Our starting design is a nanobody modelled against a TetR family transcriptional regulator from Actinomyces. Every structure and binding effect here is inferred by computation; none has been observed.

Target: MERDEIIESIVSEYDLEAGFIGQLRMRRFDRAGARRISDAIRRISPEGDVFDIRMARHLYAIPILAYWQRERLPSGEQCDLDEFVDRLFEVCVHALGAP

Starting design: QVQLVESGGGLVQAGGSLRLSCTASGYSGIFKIMAWYRQAPGKERELVAAIFFVGLAQYADSVKGRFTISRDNTKNTVSLQMDSLKPEDTAVYYCNAFRSAREGGGRYHFWGQGTQVTVSS

The two are predicted to dock like this:
């Protein structure tokens, strides 16, 4: 299913060497990885009142993990991270629907 | 203008407790993240605890199990309960709030003035 493929794409971003989250732990803001995550989440379509719990866990985990690494990044990349975190919240609201 | 005002700092003996509070004014929405940072003399500022608008919290390893962050979205207040305090916790504690730069002003982060916490041995 397309949702399983989206989840698998996001899970791959936790890889310590190649993933966006792994690169953050190495003090690097991976712009291509940020784009992959944003694009994957934008493919999520709200359908009725039911939402996949696996998606919900990732939608909240990624901005937390990114936010926590902020102070370890070079100052120029801190701005990129702030924009990513903000944009990710916007994508999450779209995927979950307005409250 | 968004303003953050901290309270609750002070002098306490090791093993004691303090509760910090921070209230935001000048913003009617819900901050995406509210957080507590601290800075000891001669050290860089560090993130101590952060709490997201849905109540999910994260902590620095050095304070896990001793500190508890909470927020009240109806009052735009974030609190830090600090138990089992150690001399190493001595620092100026700063409240921080994060919101979209697109909501005005072009800024993501807003800071309080800081409150001193001193833990005597």
């Amino acid at each position: 299913m397309e949702r399983d493929e989206i989840i698998e794409s996001i899970v791959s971003e936790y890889d310590l060497e190649a993933g966006f989250i792994g690169q953050l732990r190495m003090r690097r803001f991976d712009r291509a990885g940020a784009r992959r995550i944003s694009d994957a989440i934008r493919r999520i379509s709200p359908e009725g009142d039911v939402f996949d719990i696996r998606m919900a866990r990732h939608l909240y985990a990624i901005p937390i993990l990114a936010y926590w690494q902020r102070e370890r990044l070079p100052s120029g990349e801190q701005c990129d991270l702030d924009e990513f975190v903000d944009r990710l919240f916007e994508v999450c609201v779209h995927a979950l629907g307005a409250p | 203008q968004v303003q953050l005002v901290e309270s609750g700092g002070g002098l306490v003996q090791a093993g004691g407790s303090l509760r910090l509070s921070c209230t935001a004014s000048g913003y009617s929405g819900i901050f995406k993240i509210m957080a507590w940072y601290r800075q000891a003399p001669g050290k860089e500022r560090e993130l101590v605890a952060a709490i997201f608008f849905v109540g999910l919290a994260q902590y620095a390893d050095s304070v896990k199990g001793r500190f508890t962050i909470s927020r009240d979205n109806t009052k735009n207040t974030v609190s830090l309960q600090m138990d089992s305090l150690k001399p190493e916790d001595t620092a100026v504690y700063y409240c921080n709030a994060f919101r979209s730069a697109r909501e005005g002003g072009g800024r993501y982060h807003f800071w309080g003035q800081g409150t001193q916490v001193t833990v005597s041995s």

Numbering runs sequentially along each chain, not by an antibody scheme. The binder sits on a helical surface, with CDR1, CDR2 and some framework residues covering the target's hydrophobic Y60, I64, Y67, W68 and F89. CDR3 lies along an acidic stretch containing the target's D82, E83, D86 and E90. Changes are always made in the binder.

Is the I33→Q + F53→T mutant an improvement over the starting design?

Prediction: No, it is a large step backward. I33 in CDR1 rests on the target's Y67 and F89, and F53 in CDR2 also meets F89. With both made polar, no reliable pose emerges, plausibly because those rings lose their greasy partners.

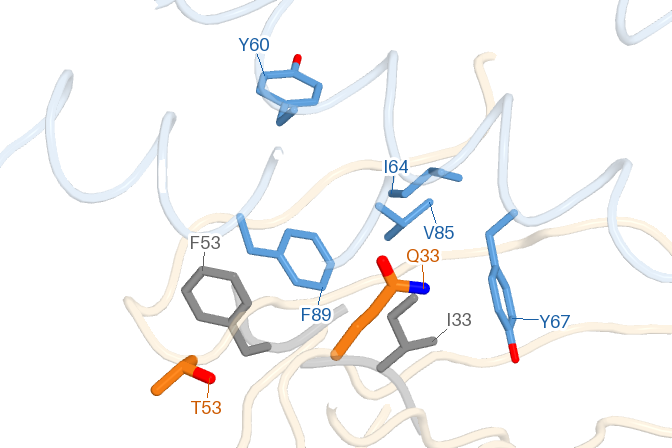
I33→Q + F53→T near the target's Y67 and F89, with old side chains gray, new ones orange and target residues blue. Here and below, any dashes link polar atoms that lie close in one sampled model; the text counts only contacts that most of the models share.

Does K32→W + H109→L make this a better binder?

Prediction: Yes, it does. In CDR1, tryptophan trades lysine's salt bridge to the target's D86 for a hydrogen bond, and extends the packing from F89 to E90 and V93. In CDR3, leucine gives up histidine's hydrogen bonds to the target's R70 and D82 but still leans on R70. Broader nonpolar contact may outweigh the polar losses, though neither change can claim the credit alone. Both go forward in the current lead.

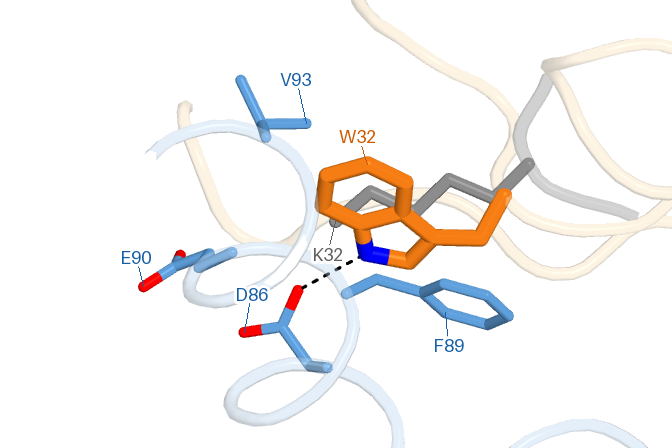
K32→W beside the target's D86, F89, E90 and V93.

Might F52→S make the current lead a weaker binder?

Prediction: Not weaker; stronger, in fact. This CDR2 phenylalanine touches the target's Y60, I64 and F89, whereas serine reaches only F89. But the binder's I33 now meets I64, and its A50 meets I64 and W68. Removing bulk seems to let the neighbours settle closer, and S52 is kept.

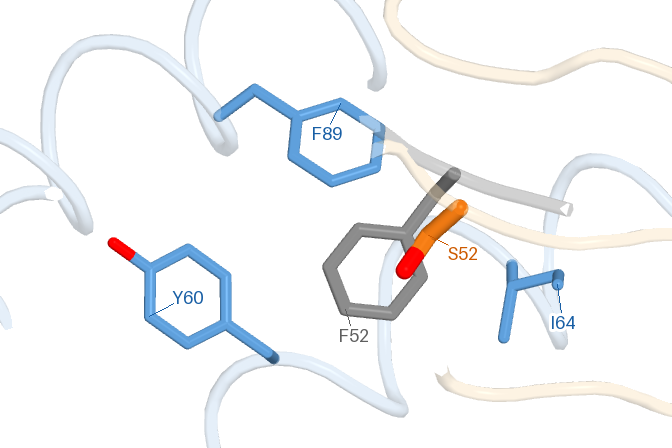
F52→S beside the target's Y60, I64 and F89.

Good or bad for binding: W32→Y + S52→M?

Prediction: Bad. Tyrosine keeps only the contact with the target's F89, losing the bond to D86. Methionine reaches Y60 and I64, but the binder's I33, V54 and L56 each lose a contact, as though it props the surfaces apart.

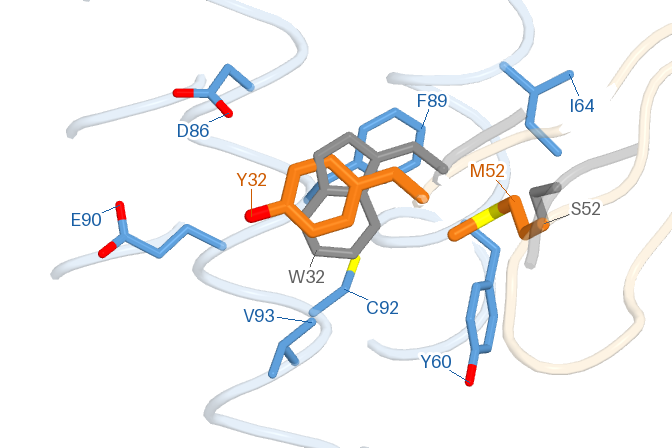
W32→Y + S52→M among the target's Y60, I64, D86, F89 and V93.

True or false: the F98→K mutant binds less tightly than the current lead.

Prediction: True, it binds less tightly. F98 in CDR3 lies against the target's Y67, D82, V85 and D86. Lysine forms a salt bridge with D86 but leaves Y67 and V85, and the binder's A35 and Y37 stop packing against Y67. Even beside acids, this spot appears to need nonpolar surface more than charge.

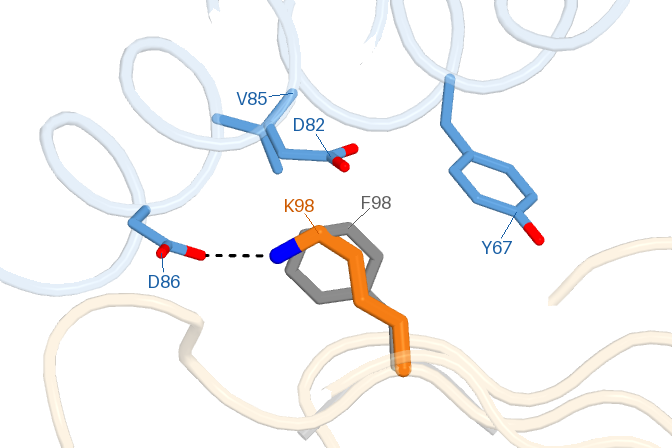
F98→K beside the target's Y67, D82, V85 and D86.

Is V54→F + N96→L an improvement over the current lead?

Prediction: No, it is far worse. V54 in CDR2 touches the target's Y60 and P99, while N96 in CDR3 hydrogen-bonds to Y67. Leucine cannot make that bond and phenylalanine needs more room, but without a dependable pose we cannot say which matters.

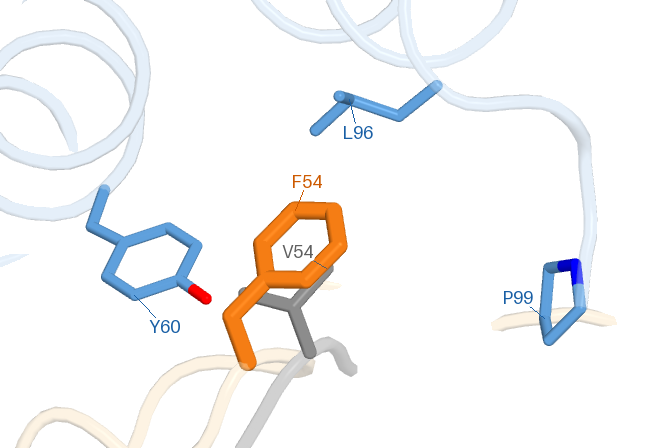
V54→F near the target's Y60 and P99.

Does W32→Y + F98→M give us a better binder?

Prediction: No, a worse one. Tyrosine touches the target's D86 and F89 but loses the hydrogen bond and the reach to E90 and V93. Methionine holds D82 and V85 but lets go of Y67 and D86. New polar contacts elsewhere in CDR3 apparently cannot repay the lost packing.

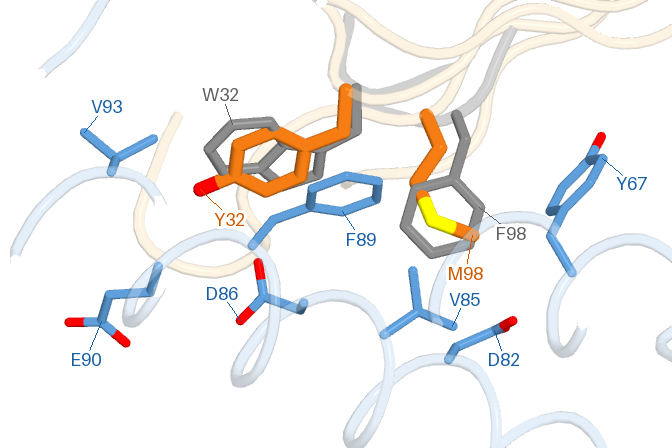
W32→Y + F98→M near the target's Y67, V85, D86 and F89.

Could you tell me whether I33→Y + R102→Y weakens binding?

Prediction: Yes, greatly. I33 fits among the target's I64, Y67 and F89, where a tyrosine may be too large, and replacing R102 in CDR3 removes a salt bridge to E90. The mutant cannot be placed with confidence, so both explanations remain guesses.

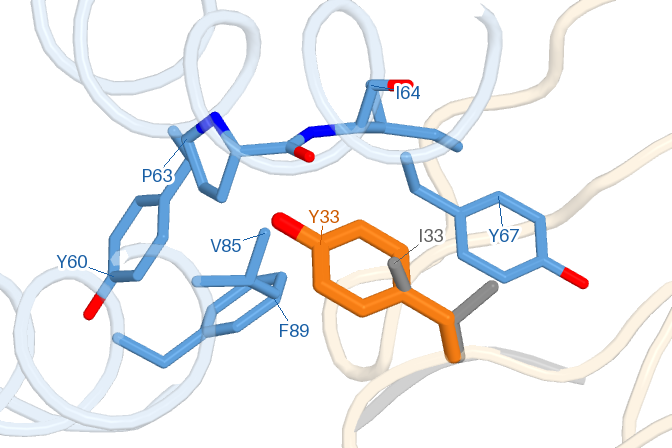
I33→Y laid onto the earlier design's pose, near the target's I64, Y67 and F89.

Good or bad for binding: A35→L + A50→Y?

Prediction: Very bad. A35 in CDR1 touches the target's Y67, and A50 in CDR2 touches I64, Y67 and W68. When a lone methyl group already reaches the target there is probably little spare room, and enlarging both leaves no trustworthy pose.

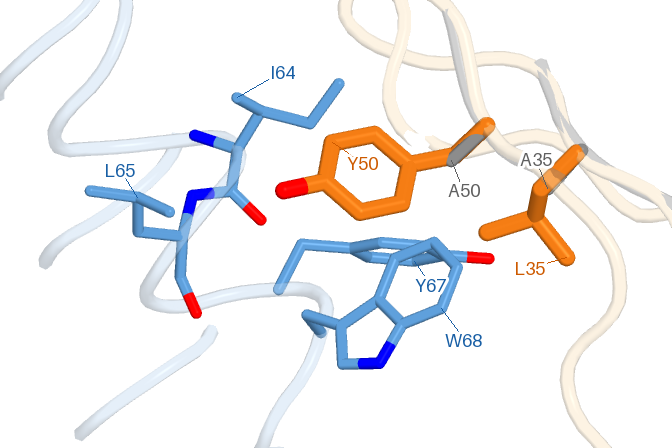
A35→L + A50→Y laid onto the earlier design's pose, near the target's I64, Y67 and W68.

True or false: A50→Y + V54→F binds less tightly than the current lead.

Prediction: True, and by a wide margin. F54 keeps valine's partners, the target's Y60 and P99, and Y50 even hydrogen-bonds to the backbone of I64. Yet position 50 loses the target's Y67, as do the binder's A35 and Y37, the latter's hydrogen bond included. One new bond seems a poor exchange for disturbing the cluster around that ring.

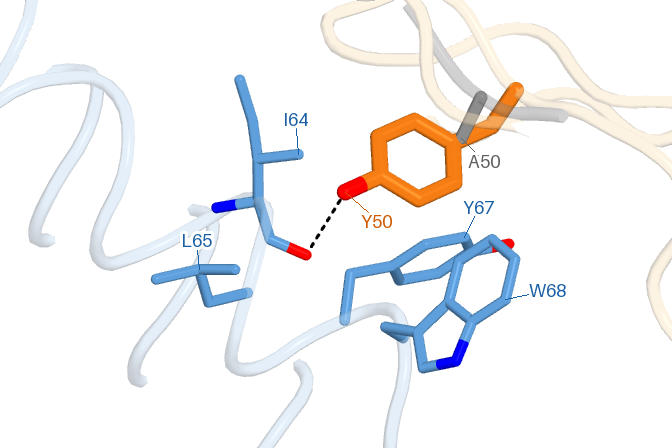
A50→Y beside the target's I64, Y67 and W68.

Is the W32→G + F98→M mutant an improvement?

Prediction: No, it is a long step backward. Methionine retains most of phenylalanine's partners, but glycine only grazes the target's F89 and gives up D86, E90 and V93. The missing side chain at 32 is the likelier cause, though it is not tested alone.

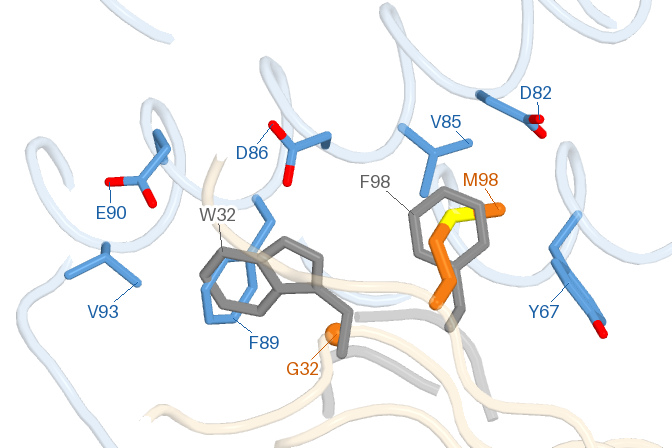
W32→G + F98→M near the target's Y67, V85, D86, F89 and V93.

Does W32→K make this a better binder?

Prediction: No, it is about the same. Lysine loses the target's V93 but still lies along F89, bonds to the backbone of D86, and forms salt bridges with D86 and E90. Charge pairing seems able to stand in for the large ring, which hints that H109→L contributed to the earlier gain. W32 stays.

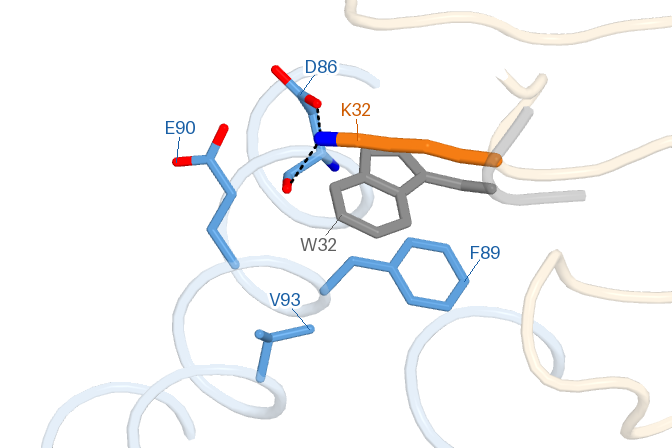
W32→K beside the target's D86, F89, E90 and V93.

Would Q58→M + R102→N make the current lead a weaker binder?

Prediction: No, a stronger one. In CDR2, methionine keeps glutamine's contacts with the target's I64 and W68 and adds L65, a nonpolar side chain on a nonpolar patch. Asparagine turns the salt bridge with E90 into a hydrogen bond. Their contributions cannot be separated, and both are carried forward.

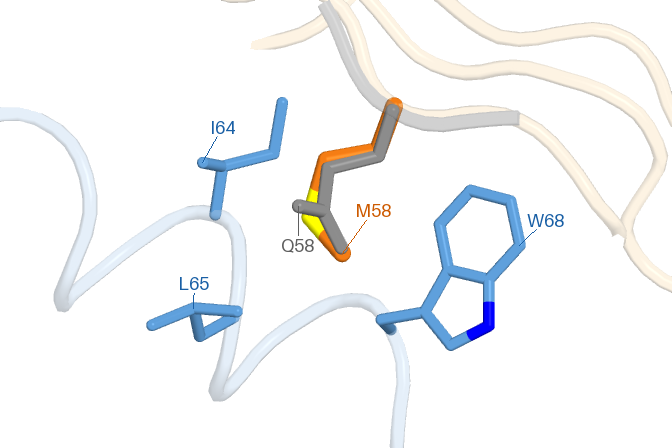
Q58→M beside the target's I64, L65 and W68.

Good or bad for binding: S52→M by itself?

Prediction: Bad. Methionine again adds the target's Y60 and I64 to serine's contact with F89, while the binder's V54 loses P99, L56 loses A61 and N102 loses its bond to E90. What one residue gains, others appear to pay for.

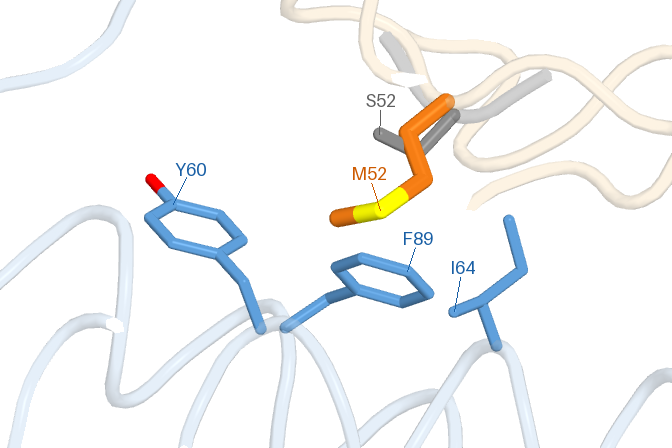
S52→M beside the target's Y60, I64 and F89.

True or false: A101→S + R107→E binds less tightly than the current lead.

Prediction: False; binding is roughly equal. CDR3 position 101 bonds to the target's D86 through its backbone, which serine does as well as alanine, and position 107 has no lasting contact with either charge. The binder's N102 loses its bond to E90 at no evident cost. The current lead stands.

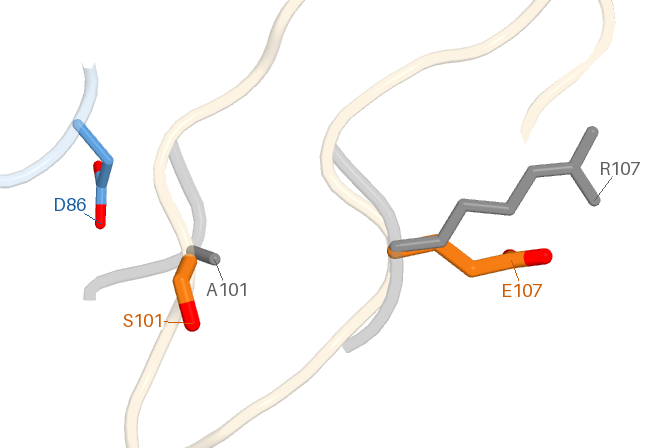
A101→S + R107→E with the target's D86.

Is I33→M + A101→Y an improvement over the current lead?

Prediction: No, it falls far behind. Methionine keeps isoleucine's partners, the target's I64, Y67 and F89. Y101 loses the backbone bond to D86 and finds nothing else, and N102 lets go of E90. The ring may displace CDR3, but these contacts do not fully explain so large a drop.

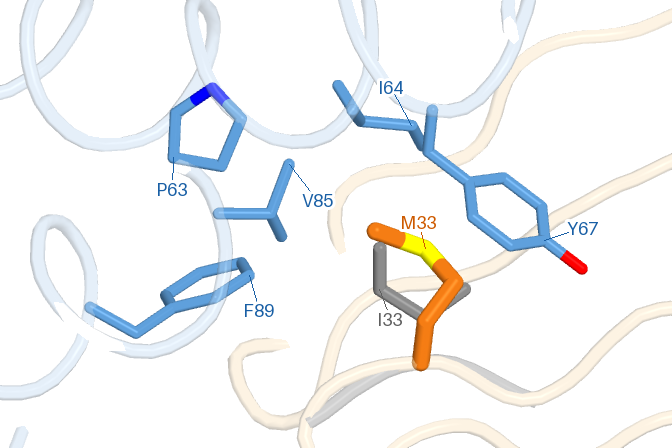
I33→M beside the target's I64, Y67 and F89.

Does W32→Y + A101→S improve binding?

Prediction: No, it worsens it. S101 still bonds to the target's D86, while Y32 is again left with only F89. Since serine was tolerated in another pairing, suspicion falls on tyrosine, which has neither tryptophan's breadth nor lysine's charge.

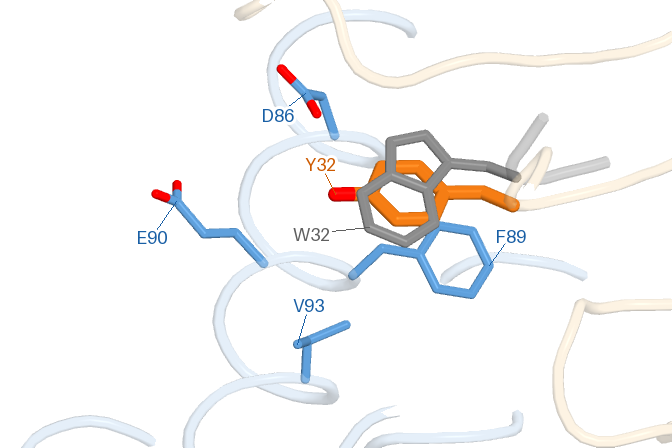
W32→Y beside the target's D86, F89, E90 and V93.

Might restoring phenylalanine, S52→F, make this a weaker binder?

Prediction: Yes, much weaker. The ring regains the target's Y60 and I64, but the binder's I33 loses I64, and A50 loses I64 and W68. These are the very contacts that appeared with serine, supporting the idea that bulk here holds the neighbours away.

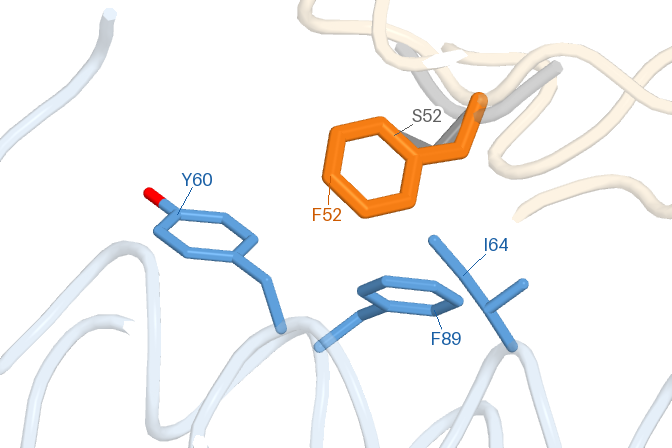
S52→F beside the target's Y60, I64 and F89.

Good or bad for binding: F98→L + Y108→P?

Prediction: Bad. Leucine keeps the target's D82, V85 and D86 but falls short of Y67. In CDR3, Y108 spreads over D82, E83 and D86, whereas proline touches only D82 and may also constrain the loop. Both changes shrink the contact surface, so either could be responsible.

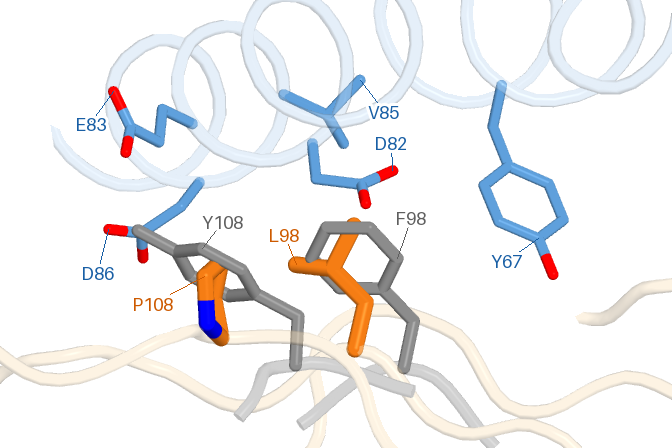
F98→L + Y108→P near the target's Y67, D82, E83, V85 and D86.

The best design overall carries K32→W + F52→S + Q58→M + R102→N + H109→L. It is predicted to bind far better than the starting design, with moderate confidence in the modelled interface.

Final design: QVQLVESGGGLVQAGGSLRLSCTASGYSGIFWIMAWYRQAPGKERELVAAISFVGLAMYADSVKGRFTISRDNTKNTVSLQMDSLKPEDTAVYYCNAFRSANEGGGRYLFWGQGTQVTVSS

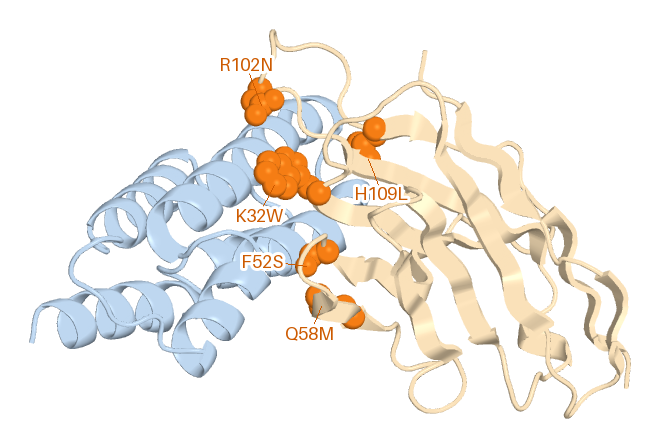
The whole final complex, with the target pale blue, the binder pale orange and the side chains that differ from the start as orange spheres.

What, then, does this target want? The predictions favor close nonpolar packing over its I64, Y67, W68 and F89. On the binder, that means isoleucine at 33, aromatic rings at 53 and 98, methionine at 58, and small residues at 35, 50 and especially 52, with Y37 and N96 hydrogen-bonding to the target's Y67. Along the target's acidic stretch, they favor tryptophan or lysine at binder position 32, a small residue at 101 that preserves the bond to D86, and Y108 left in place, while N102 and L109 show that some strong polar contacts can be given up.

The models disfavor bulk at 52 and lysine at 98, each tested alone. On the weaker evidence of paired changes, they also disfavor tyrosine or glycine at 32, replacing I33, and enlarging A35, A50 or V54. Above all, they favor side chains that leave their neighbours seated on the target over those that merely collect more contacts of their own.